# Fitting a nanobody to a Clostridium HNH domain-containing protein

A protein surface that mixes charged and nonpolar groups poses a double problem: a binder must cover the greasy parts while offering partners to the polar groups it takes out of water. The target here, an HNH domain-containing protein from Clostridium (possibly one domain of it), presented such a surface, built largely from helices.

Target sequence: MDEIKLCEICGSNHLIETHHVIKRKQAKYLENCKLNLINLCWDHHKGTYGVHGKYGHALDQKLKADLQRNFETIFGYKEEFTREDIRKHLGISQGDVNKLCRTLKSQGGIFYQEDIIRACMGGKLVIEEGVNNEGYKNQILGC

Starting nanobody: DVQLQASGGGSVQAGGSLRLSCVASQNIGYLYIMGWYRQVPGSQRERVALITNFLTEYAGSVEGRFTISRDNAKNSIYLQMNNLKPEDSAVYYCRATRYRDYWGQGTQVTVSS

A model of the two together, with the target as the first chain:
Amino acid sequence: MDEIKLCEICGSNHLIETHHVIKRKQAKYLENCKLNLINLCWDHHKGTYGVHGKYGHALDQKLKADLQRNFETIFGYKEEFTREDIRKHLGISQGDVNKLCRTLKSQGGIFYQEDIIRACMGGKLVIEEGVNNEGYKNQILGC
Amino acid sequence: DVQLQASGGGSVQAGGSLRLSCVASQNIGYLYIMGWYRQVPGSQRERVALITNFLTEYAGSVEGRFTISRDNAKNSIYLQMNNLKPEDSAVYYCRATRYRDYWGQGTQVTVSS
């Protein structure tokens, strides 16, 4: 079955490629995480203002901020998760969740909300200017 | 641009049922994370239900009574609310988020004792 793929930013069908928002070298366990994948046309992928283009930093940062919001939405309802919870929420393989969890500290098989979100962002959160760690935790709980 | 239109609210007696609908003005990709939130004046908005391509999740206070569902062909999500309680009275908002974050304008649910 041929699926017509469109740029998720502008709707163009021109030279569509799948882009990993968090790069595979930063987080191999997200390689097949569909939330981490976005279809982009040439303009938004490799063009001058595309994520790989000369002036692409703004778009790259926006995509990462949007992705972090998605993970905050998925994990924002409680503070403690099991490995199986994480696997189901991300829709990833057992092998990938095992890789993700090896980057985390746990107590009795329980993993913590902020640590999970940070790992899903490849180890580096996008934090808005002026928000400290306490303010960030409150933002997650409202997701 | 996409707009979400929530509907189906109203007044019911405790123990009654309502079905909320949220229709997107254009096709929304199936990877969009969608949900229902509610807010009572003077309080923070709280999440009621979430549906993704992988799972559904519910607030503890509504689990077993509310069911979220999604119909991609109609660009819609629904919230079936059974055994309603006065505490469920609120404005209910639908949300769709991925690389854009869309909110509906809300629909009022009022549950009388």

All structures and binding effects described here came from computation, not experiment. Numbering runs sequentially along each chain, without an antibody scheme. Each trial mutated the best design so far, the incumbent, and was compared with it.

## Trial 1: L55H/R98F

L55H/R98F ranked far worse than the starting design. In CDR3, R98 had formed a salt bridge with target E8 and a hydrogen bond to the backbone of target L37. Phenylalanine could supply neither, and lay against target L35, L67 and N70. In CDR2, position 55 exchanged target K88 and H89 for Y77, and the whole nanobody shifted. Either mutation could have been responsible.

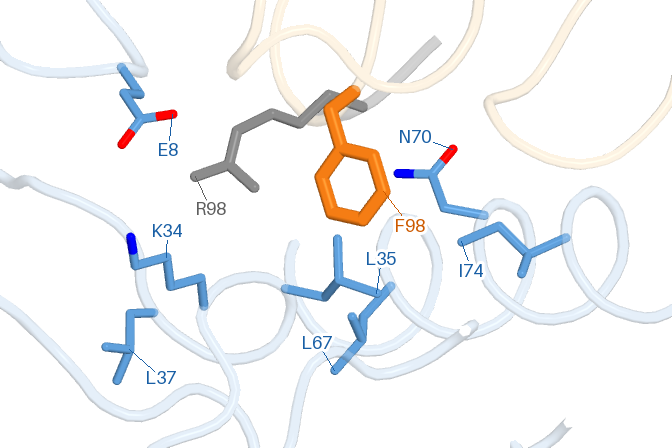
R98F near target E8, L35, L37 and N70, with the old side chain gray, the new one orange and target residues blue. Here and below, any dashes link polar atoms that lie close in one sampled model; only those that persist from model to model count as bonds in the text.

## Trial 2: Y30R/I33L

The CDR1 pair Y30R/I33L came out far behind in the prediction. Y30 had only grazed target K34, whereas arginine formed a salt bridge with target E3. L33 kept isoleucine's contacts with target N70 and I74 and added T73. Binder D101 lost its contact with target R69, but the contacts hardly explained so large a setback.

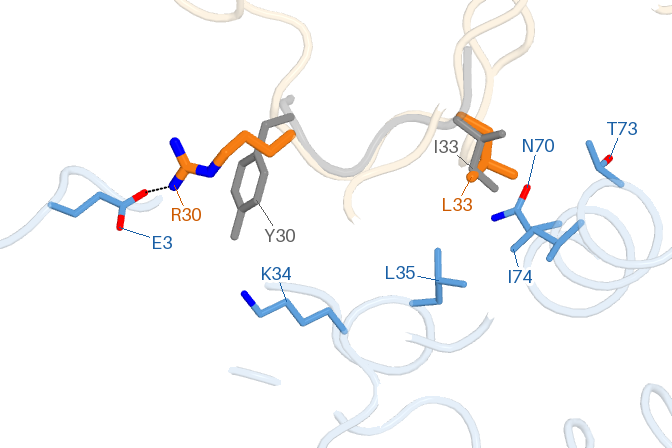
Y30R/I33L with target E3, K34, N70, T73 and I74.

## Trial 3: L50I/R98Y

L50I/R98Y was predicted to diminish binding greatly. In CDR2, I50 rested on target T73, which leucine had only brushed. Y98 hydrogen-bonded to the target backbone at L35 and L37 but had no charge to offer E8. The missing salt bridge was a plausible cause, although L50I was not tested separately.

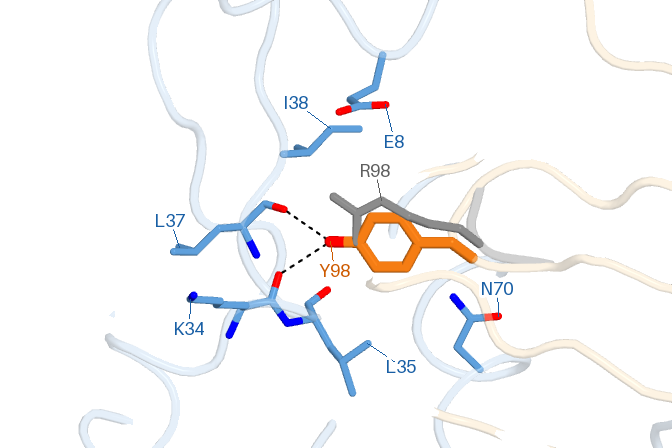
R98Y with target E8, L35, L37 and N70.

## Trial 4: T97Q/D101W

With T97Q/D101W, the design ranked far worse. Both CDR3 residues had engaged target R69, T97 through a hydrogen bond and D101 through packing. Larger side chains may have crowded that arginine, but the variant could not be placed reliably on the target.

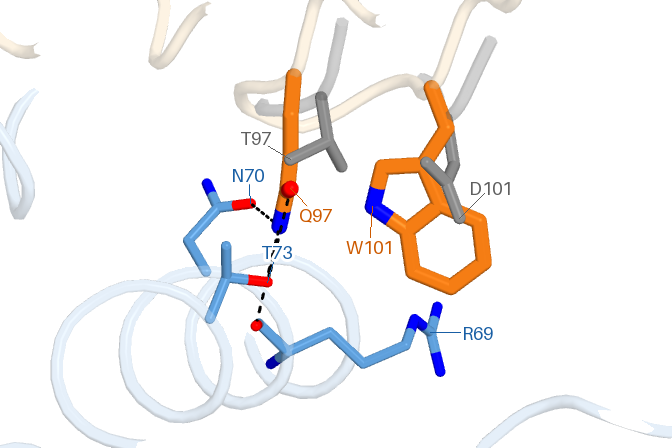
T97Q/D101W with target R69, N70 and T73.

## Trial 5: R98W

R98W alone fell far behind in the prediction. Tryptophan lay against target N70 and kept a backbone hydrogen bond to it, but the links to target E8, L37 and R69 disappeared. This single mutation suggested that aromatic bulk could not replace arginine's long, charged, hydrogen-bonding side chain.

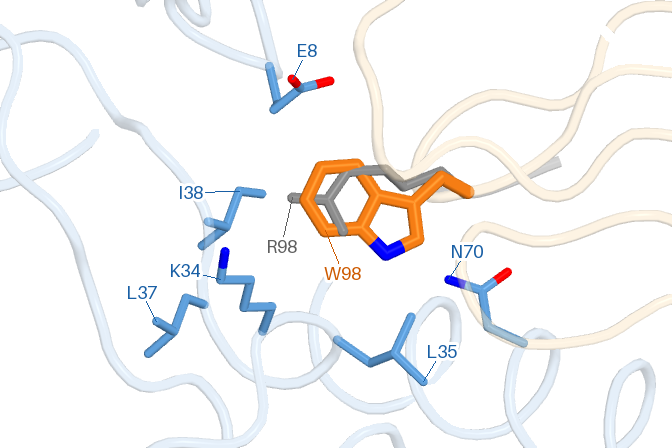
R98W with target E8, L37 and N70.

## Trial 6: L31Y/I33V

A large loss of binding was predicted for L31Y/I33V. In CDR1, L31 had leaned on target K34, and I33 on target N70 and I74. Enlarging one side chain while shortening the other may have spoiled the fit against these helical residues, but no dependable pose emerged to check this.

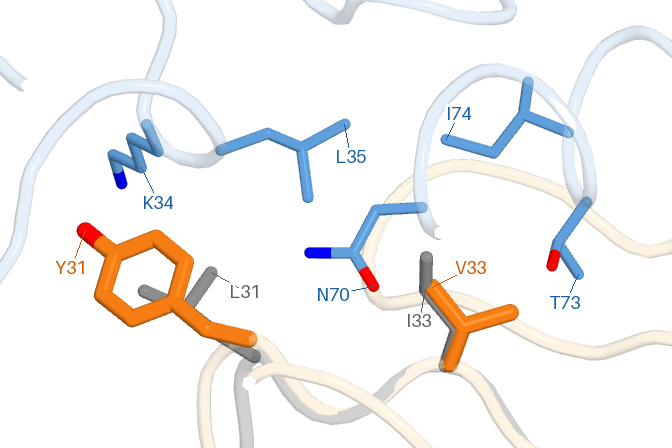
L31Y/I33V laid onto the incumbent's pose, with target K34, N70 and I74.

## Trial 7: Y99I

Y99I ranked better and was carried forward into a new incumbent. In CDR3, Y99 had lain against target D66, with a backbone hydrogen bond to target K62. Isoleucine instead met target I38, a strand residue, and this pairing of aliphatic side chains may explain the gain. Elsewhere, binder L50 settled onto target I74, and framework R47 traded a hydrogen bond to the target backbone at T73 for one at L141.

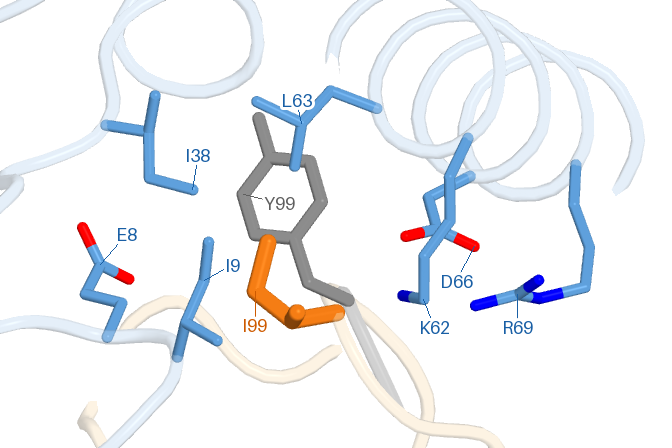
Y99I with target I38, K62 and D66.

## Trial 8: I99G

I99G came out far behind the new incumbent in the prediction. Glycine made a backbone hydrogen bond to target N70 but had no side chain to cover I38. The pose shifted, separating binder L31 from target K34 and binder R47 from target G76. Lost packing and greater loop flexibility could both have contributed.

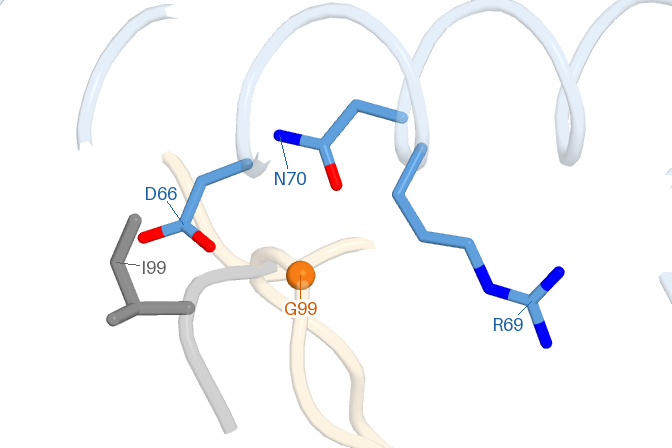
I99G with target D66, R69 and N70, the old binder laid onto the new pose.

## Trial 9: I99G/R100S

I99G/R100S also ranked far worse. The contact with target I38 vanished again, and serine did not retain R100's hydrogen bond to the backbone of target I9. In the shifted pose, binder D101 gained a salt bridge with target R69, without rescuing the design. Because I99G alone had been so costly, little could be concluded about serine.

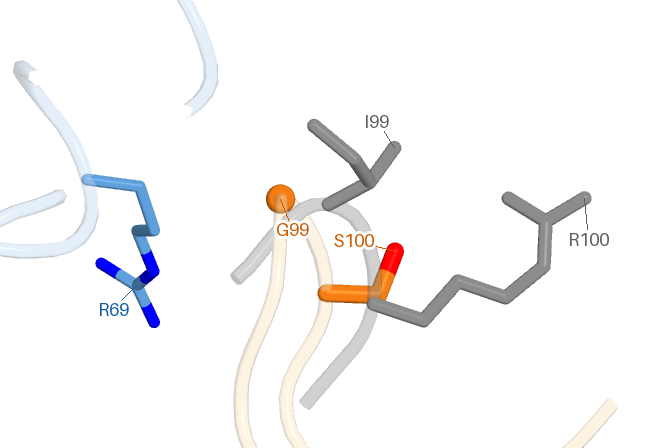
I99G/R100S with target R69, the old binder laid onto the new pose.

## Trial 10: L50F

L50F left the ranking about level and was not kept. Phenylalanine covered target I74 and Y77 just as leucine had, while a few contacts elsewhere were lost, including that of binder F54 with target L90. This nonpolar patch seemed to accommodate a ring without rewarding it.

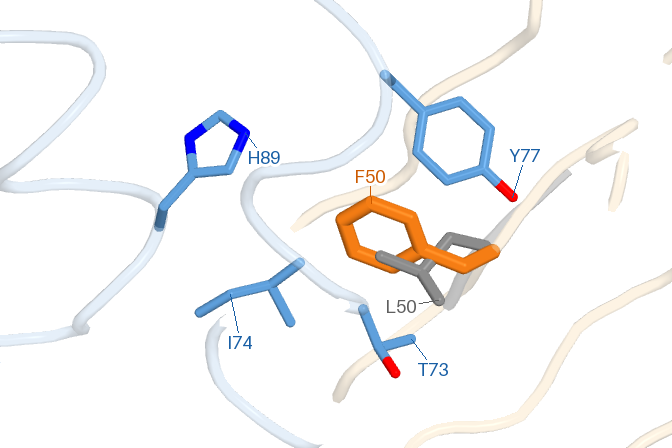
L50F with target T73, I74, Y77 and H89.

## Trial 11: M34L/I99Y

M34L/I99Y was predicted to diminish binding. Neither side chain at binder position 34, in CDR1, touched the target consistently. The restored tyrosine contacted target I9, K62 and L63 in place of I38. The outcome agreed with trial 7's preference for isoleucine, although an indirect effect of M34L remained possible.

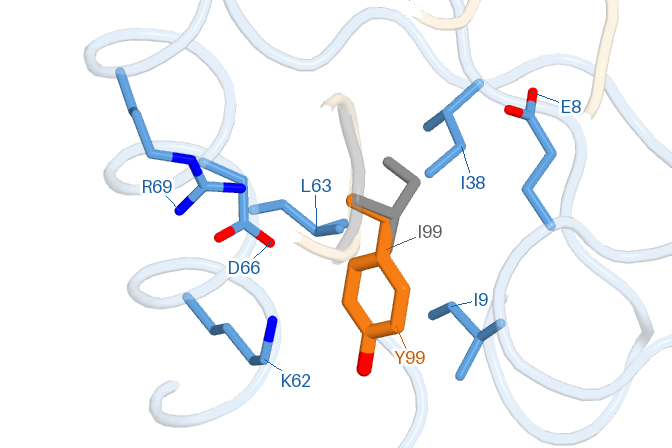
I99Y with target I9, I38, K62 and L63.

## Trial 12: Y58N/R98G

The prediction put Y58N/R98G far behind. In CDR2, Y58 had made only glancing contact with target Y77, whereas glycine at 98 removed the side chain that reached target E8 and L37. Trial 5 made the loss of arginine the likelier cause, but the mutations were not separated and the variant's pose was uncertain.

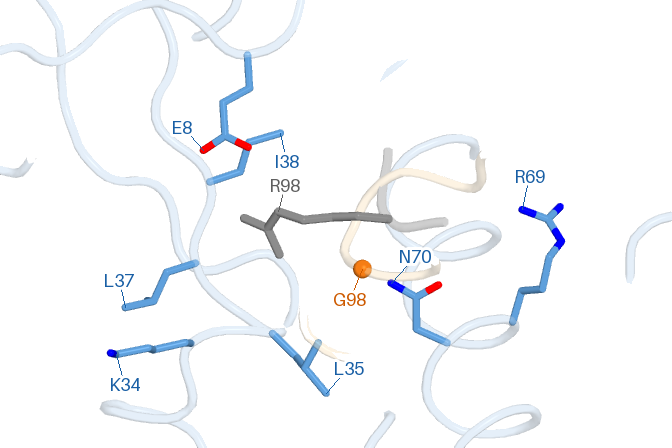
R98G with target E8, L37, R69 and N70.

## Trial 13: R98W

R98W, now beside I99, ranked worse. Tryptophan kept the backbone hydrogen bonds to target R69 and N70 and even touched E8, but the salt bridge and the bond to target L37 were gone. Touching a carboxylate was apparently no substitute for pairing with its charge.

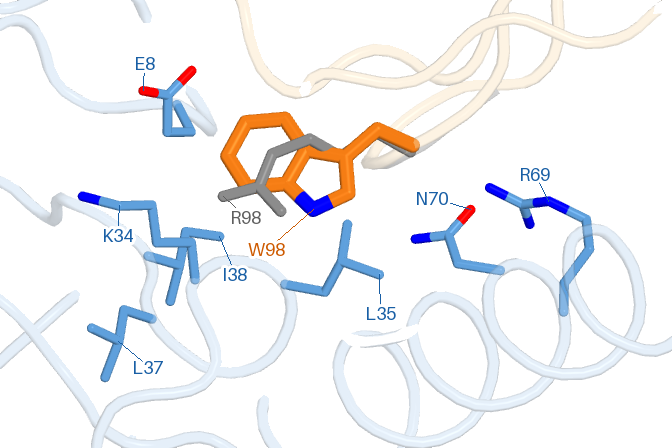
R98W with target E8, L37, I38, R69 and N70.

## Trial 14: L55W

Predicted binding was essentially unchanged by L55W, so the incumbent stayed. Tryptophan retained leucine's contacts with target K88 and H89, reached target I74 and hydrogen-bonded to the H89 backbone. Meanwhile, binder L50 lost target I74 and Y77, and binder F54 lost target L90. The gains and losses may have cancelled.

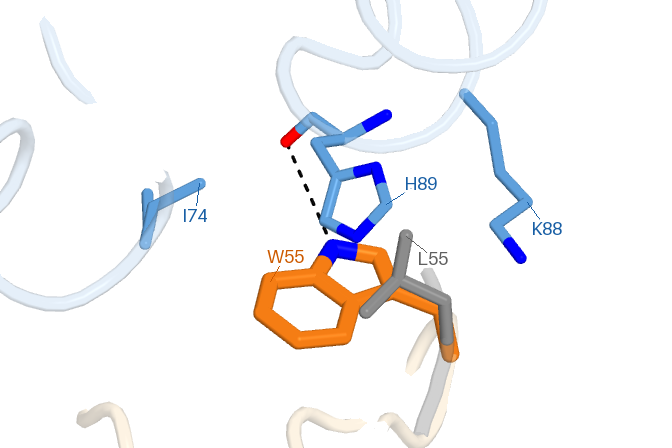
L55W with target I74, K88 and H89.

## Trial 15: F54V/R100G

F54V/R100G was predicted to boost binding and became the incumbent. In CDR2, F54 had rested on target K34, L90 and G91, whereas the smaller valine only skimmed target K88, H89 and G91. In CDR3, G100 gave up arginine's bond to target I9 and formed backbone hydrogen bonds to target D66 and R69. Binder T97 and E57 gained hydrogen bonds to target N70 and Y77, respectively.

Glycine may have let the loop fit the helix more closely while removing a positive charge near target R69. Neither mutation was tried alone, however, so the credit belonged to the pair.

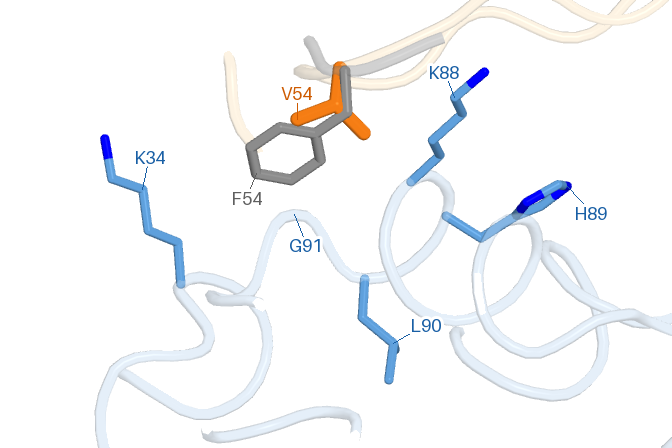
F54V with target K34, K88, H89, L90 and G91.

## The resulting design: F54V/Y99I/R100G

The best design overall carried F54V/Y99I/R100G. It ranked far better than the start, and its interface was predicted with confidence.

Final sequence: DVQLQASGGGSVQAGGSLRLSCVASQNIGYLYIMGWYRQVPGSQRERVALITNVLTEYAGSVEGRFTISRDNAKNSIYLQMNNLKPEDSAVYYCRATRIGDYWGQGTQVTVSS

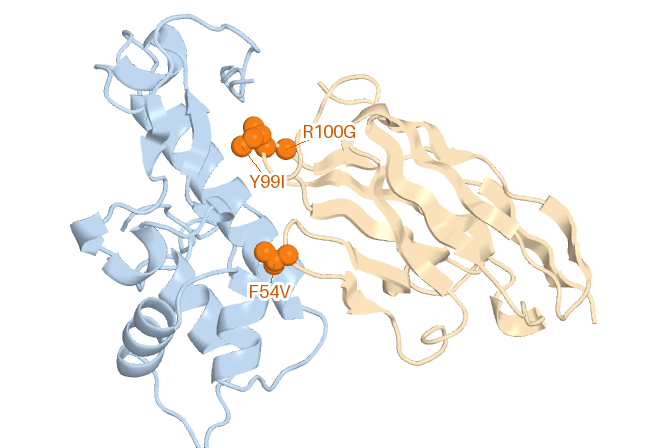
The final complex, with the target pale blue, the binder pale orange and the side chains changed by F54V/Y99I/R100G as orange spheres.

## What this target wants from a binder

The predictions favored an interface centered on CDR3. Binder position 98 called for arginine, which paired with target E8 and reached the L37 backbone. Position 99 did best with an aliphatic side chain, isoleucine, against target I38. Glycine at 100, together with valine at 54, was favored and offered its backbone to target D66 and R69. The small polar T97 and acidic D101 also engaged target R69, the latter through a salt bridge.

Around this core, the best design kept aliphatic L31, I33 and L55 against target K34, I74 and H89, respectively. Binder R47 and R95 hydrogen-bonded to target T73, and binder E57 to target Y77 and H89.

The predictions argued against replacing binder R98, placing glycine or tyrosine at 99, or enlarging 97 and 101 together, and against both CDR1 pairs that altered I33. Larger aromatic side chains at 50 and 55 were tolerated but brought no predicted gain.